# Fitting a nanobody to a phage repressor protein

How do you grip a surface where aromatic rings sit right beside charged side chains? The rings favor burial, while the charges give up their water reluctantly unless a polar partner takes its place. That is the problem posed by this patch of helices and loops on a phage repressor protein from Halobacteria.

Here is the target: MVKRVKWLSKIDYFIFEFFDDHDIEVSPKVLAANIGYDAGYAGKRLRALSTSGLLQQNENDLYELSDLGREFLAGDLATDEVEALDPSEQ

And here is our starting nanobody: ELQLVESGGGLVQAGGSLTVSCAASGFNLFLFAMGWSRQAPGKERELVAYIDFFGDTNYEDTVKGRFTISRDNAKNTLYLQMNSLKPEDTAMYYCARLSLLTLEVTYWGQGTQVTVSG

Every structure is predicted and every binding outcome inferred from it; nothing is measured. Numbering is sequential along each chain, with no antibody scheme.

At the outset, the binder's CDR1 lies against target Y13, E17, D20 and the stretch from F72 to G75. CDR2 meets target R4, K10 and Y13, and CDR3 reaches Y13, F14, E17 and D20. Each variant is built on, and compared with, the best design so far: the incumbent.

## CDR2 and the charged target helix

We begin in CDR2 with F54→L, which is predicted to be beneficial. Phenylalanine rests against target R4 and K10, while leucine keeps only R4. A smaller side chain may fit more easily here, though the contacts alone do not explain the gain. L54 carries forward.

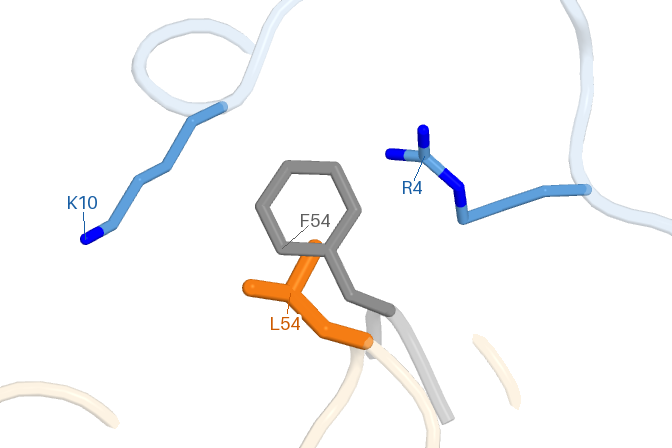
F54→L beside target R4 and K10, with the old side chain gray, the new one orange and target residues blue. The close-ups each come from a single predicted structure, whose polar contacts are dashed; the description keeps to bonds found in a majority of the models.

In CDR3, R97→E sharply reduces predicted binding. Arginine forms a salt bridge with target D20; with glutamate, the nanobody has no reliable placement. Setting one carboxylate against another plausibly turns attraction into repulsion.

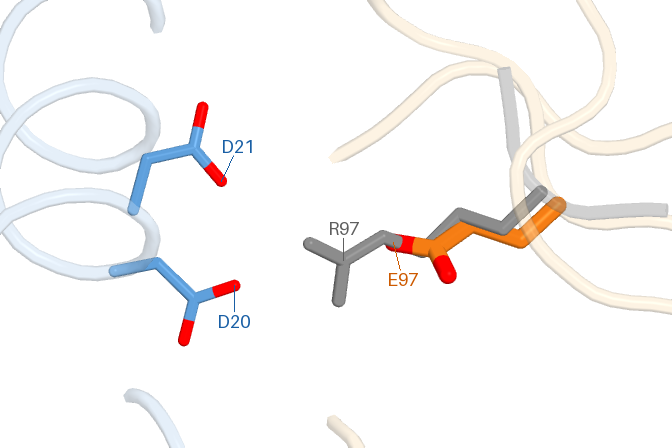
R97→E near target D20 and D21.

What about R97→H? It is predicted to be strongly deleterious, and again the binding geometry is uncertain. Histidine is shorter and mostly uncharged, so avoiding repulsion seems insufficient: target D20 apparently needs a positive charge that reaches it.

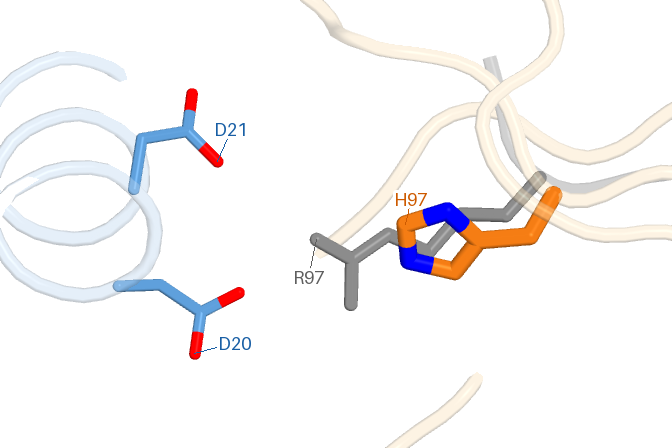
R97→H near target D20 and D21.

With N28→L + F32→S in CDR1, predicted binding is greatly reduced. In the incumbent, N28 makes a backbone hydrogen bond with target L73 and touches G75, while binder F32 covers target E17 and D20. The variant yields no trustworthy complex, and we cannot say which replacement is responsible.

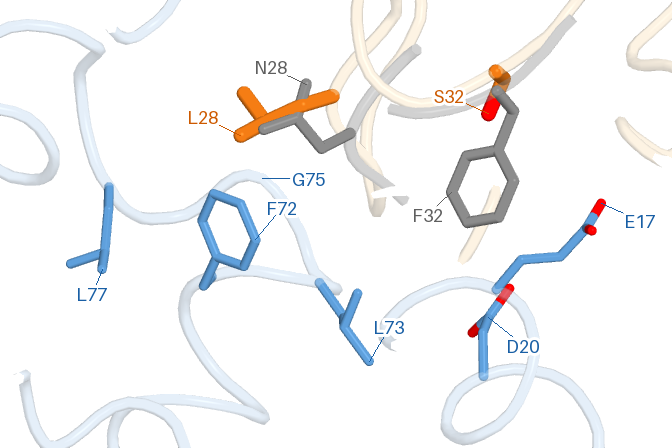
N28→L + F32→S with target E17, D20, F72, L73, G75 and L77.

The CDR3 pair L98→Y + L101→N is predicted to be neutral. Binder position 98 only grazes target E17 either way. Position 101 trades packing on target F14 for a backbone hydrogen bond to E17, and binder S99 also bonds to that glutamate. The gains and loss may cancel, and the incumbent stays.

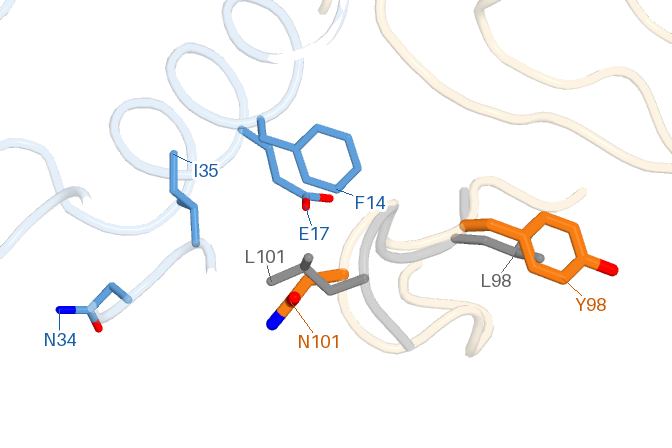
L98→Y + L101→N with target F14, E17, N34 and I35.

Back in CDR2, F53→R is predicted to be highly deleterious. The phenyl ring nestles against target K10, Y13 and F14, whereas the arginine variant has no dependable docking geometry. The likely costs are lost aromatic packing and a positive charge beside a lysine.

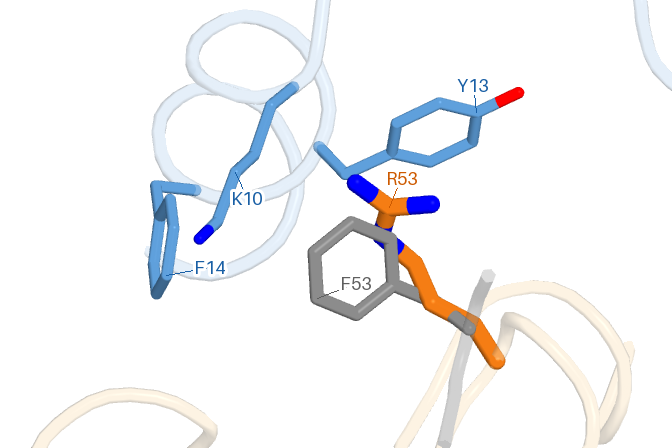
F53→R among target K10, Y13 and F14.

## Around target Y13, F14 and E17

S99→N in CDR3 reduces predicted binding. Serine only brushes target E17, and asparagine finds a hydrogen bond to D21. But look at the neighbors: binder F32, F53 and L100 lose their packing on target E17, K10 and Y13, respectively. The new bond seems to come at the expense of the surrounding fit.

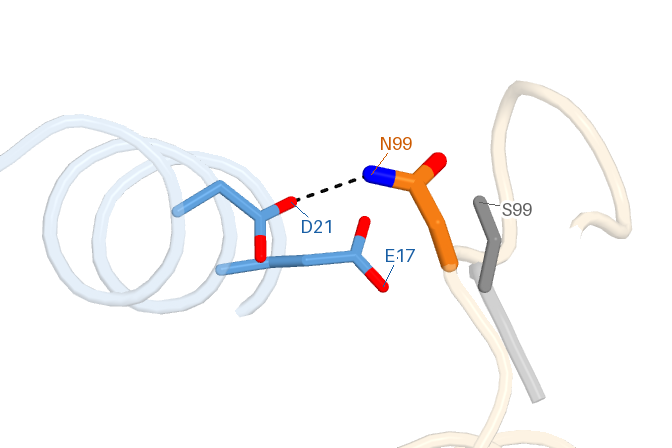
S99→N beside target E17 and D21.

Now take F30→G + L100→G, for which predicted binding is improved. In CDR1, position 30 gives up target V2 and just skims Y13. In CDR3, position 100 stops packing on target Y13, F14 and E17 but retains its backbone hydrogen bond to E17. Meanwhile, binder L54 gains target K10. Less bulk may let the loops settle better, though this pair alone cannot apportion the credit. Both glycines join the incumbent.

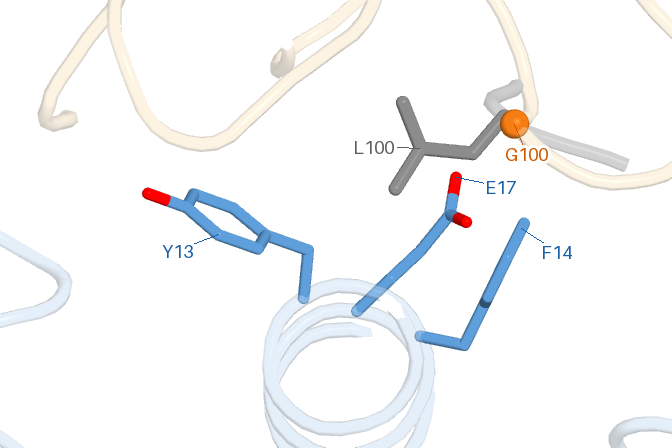
L100→G with target Y13, F14 and E17.

Combining L54→R + R97→G reduces predicted binding severely. The replaced residues supply packing on target K10 and the salt bridge to D20, and no convincing complex emerges without them. Our earlier replacements at 97 make the missing bridge a suspect, but arginine near that lysine could also contribute.

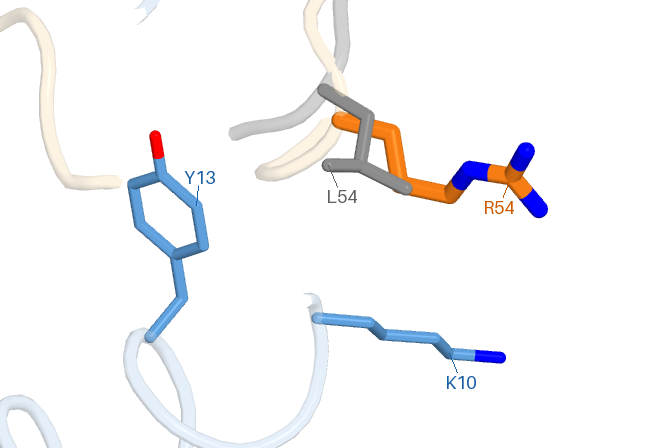
L54→R near target K10 and Y13.

F27→V + F53→R is predicted to be strongly deleterious. Binder F27 has only glancing contact with target L73, A74 and G75, while F53 sits against target K10, Y13 and F14. The variant cannot be placed reliably. Since F53→R has that effect alone, we learn little about valine.

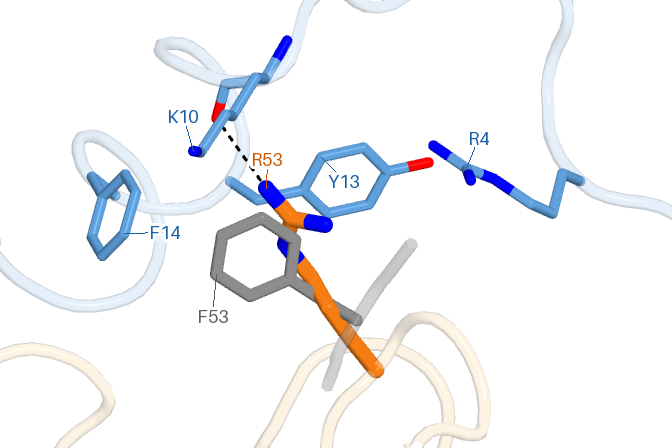
F53→R with target R4, K10, Y13 and F14.

Next comes G100→L, and predicted binding is reduced. Leucine recovers its packing on target Y13, F14 and E17, yet binder L54 loses target K10. Because G30 remains, this variant isolates a predicted benefit of glycine at 100. A side chain can apparently pack locally while hindering the fit of another loop.

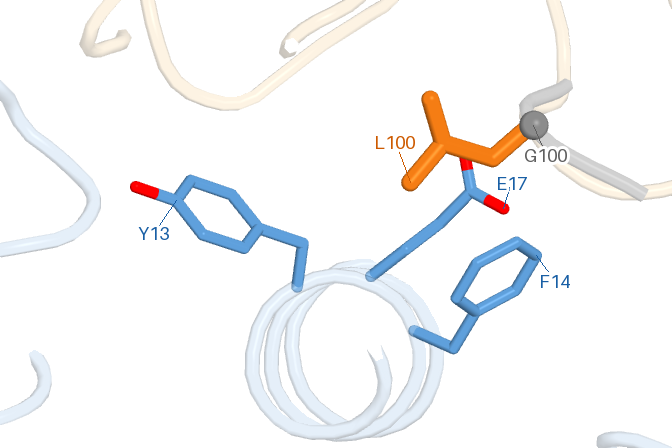
G100→L beside target Y13, F14 and E17.

## CDR1 and the target surface around F72

For L31→F + F53→Y, predicted binding is much reduced. Binder Y53 keeps the same partners, while F31 leaves target L73 and picks up V5 and L8. Binder N28 loses its backbone bond to target L73, and binder F32 comes off target E17 and D20. Extra bulk at 31 may displace CDR1, although the added hydroxyl at 53 could matter too.

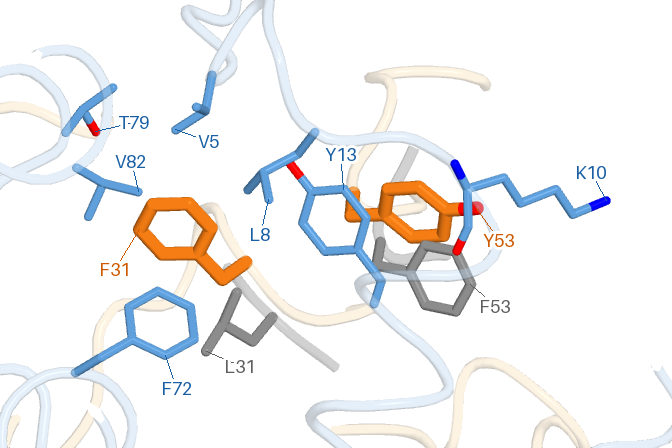
L31→F + F53→Y with target residues including V5, L8, K10, Y13 and F72.

N28→Y is predicted to be deleterious. Tyrosine preserves the backbone bond with target L73 and the contact with G75, but packs against F72 where asparagine hydrogen-bonds to its backbone. Ring packing seems a poor substitute for that polar contact.

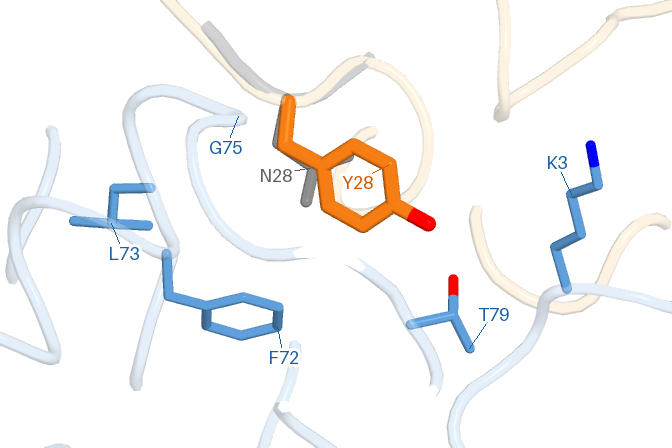
N28→Y near target K3, F72, L73, G75 and T79.

With L31→W, we see a large reduction in predicted binding. Tryptophan keeps target Y13 and F72 and reaches V5 and T79, but abandons L73. Binder N28 also loses its hold on target F72, L73 and G75. As in the F31 variant, a larger ring appears to pry the neighboring backbone away.

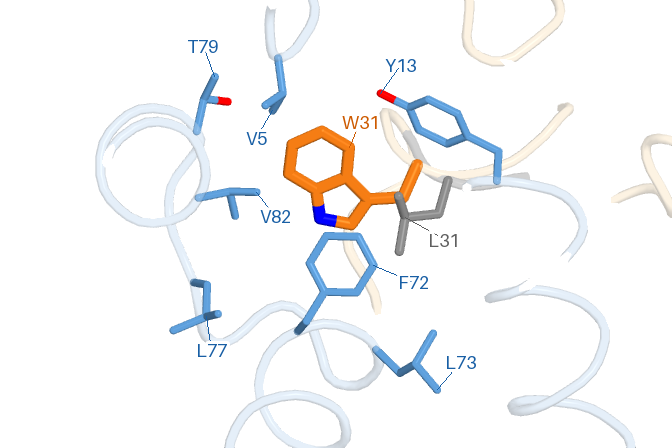
L31→W with target residues including V5, Y13, F72, L73 and T79.

N28→R is predicted to be beneficial. Like tyrosine, arginine packs on target F72 and G75 and keeps the backbone bond with L73. It also hydrogen-bonds to target T79 and the backbone of L77, while binder S99 gains a bond to target E17. A long stem ending in hydrogen-bond donors plausibly supplies packing and polar contact together. R28 carries forward.

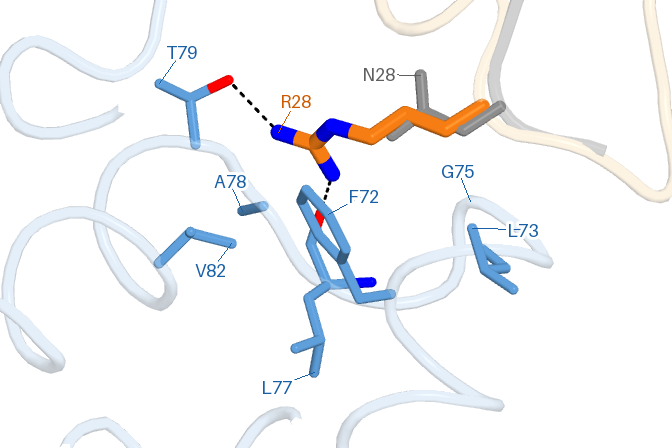
N28→R with target residues including F72, L73, G75, L77 and T79.

## Along CDR1 and CDR3

G26→L leaves predicted binding essentially unchanged. Either residue merely skirts target L73 and A74, so the added carbons seem to find little to do. Binder S99 loses its bond to target E17 at no evident cost. We keep the incumbent.

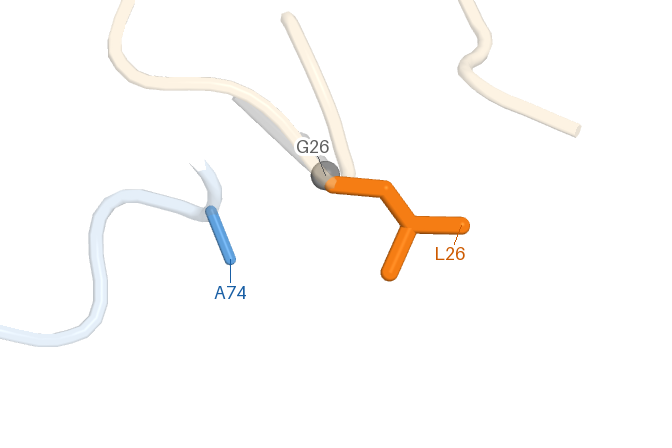
G26→L near target A74.

G100→E is predicted to be severely deleterious. Glutamate retains the backbone bond to target E17 and packs on F14, but binder S99 lets go of target E17. This replacement adds both bulk and a negative charge near a carboxylate, and either could hurt.

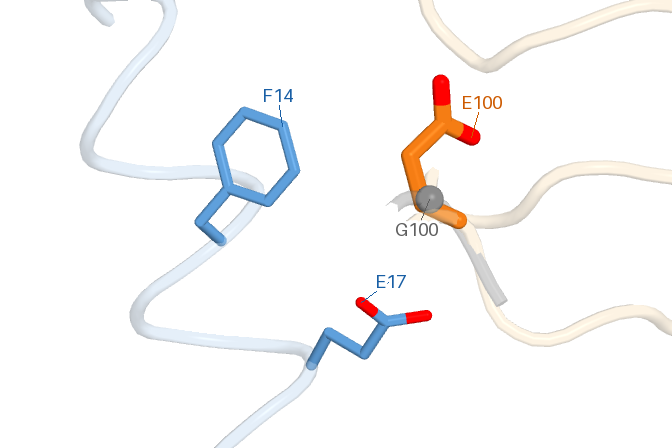
G100→E beside target F14 and E17.

Farther along CDR3, V105→P is predicted to be neutral. Neither residue makes lasting contact with the target. The bond from binder S99 to target E17 again disappears, suggesting that it contributes little. The incumbent stands.

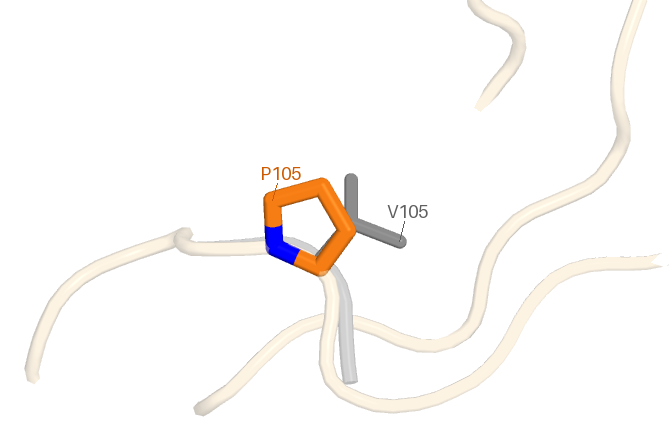
V105→P, with no target residue close enough to be drawn.

With R28→S, predicted binding is sharply reduced. The backbone bond with target L73 survives, but the packing on F72 and G75 and the bonds to L77 and T79 all vanish. Serine is presumably too short to reach them.

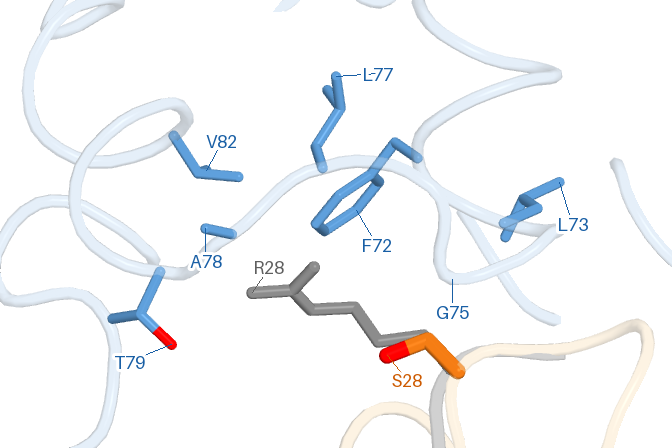
R28→S with target residues including F72, L73, G75, L77 and T79.

## The interface as a whole

The best design carries N28→R + F30→G + F54→L + L100→G. Its predicted binding is greatly improved over the start, and its interface is modelled with confidence.

Its sequence is: ELQLVESGGGLVQAGGSLTVSCAASGFRLGLFAMGWSRQAPGKERELVAYIDFLGDTNYEDTVKGRFTISRDNAKNTLYLQMNSLKPEDTAMYYCARLSGLTLEVTYWGQGTQVTVSG

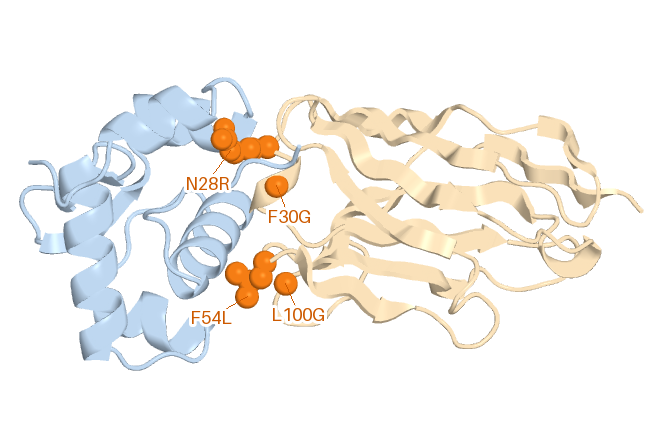
The final complex, with the target pale blue, the binder pale orange and side chains that differ from the start as orange spheres.

So what does this target want? The predictions favor arginine at binder 97, to pair with target D20, and at binder 28, to reach target L77 and T79 while preserving the backbone bond with L73. Around target Y13, they favor leucine at binder 31 and phenylalanine at 53. Binder F32 also packs across the acidic residues, though its contribution is never isolated.

Elsewhere, the predictions favor restraint: leucine over phenylalanine at binder 54, and glycine at 100, whose backbone already engages target E17. Glycine at 30 is compatible, with no separate evidence of benefit. They argue against larger rings at 31, arginine at 53, glutamate at 100, asparagine at 99 and losing the positive charge at 97. Above all, they disfavor new contacts that come at the cost of the fit next door.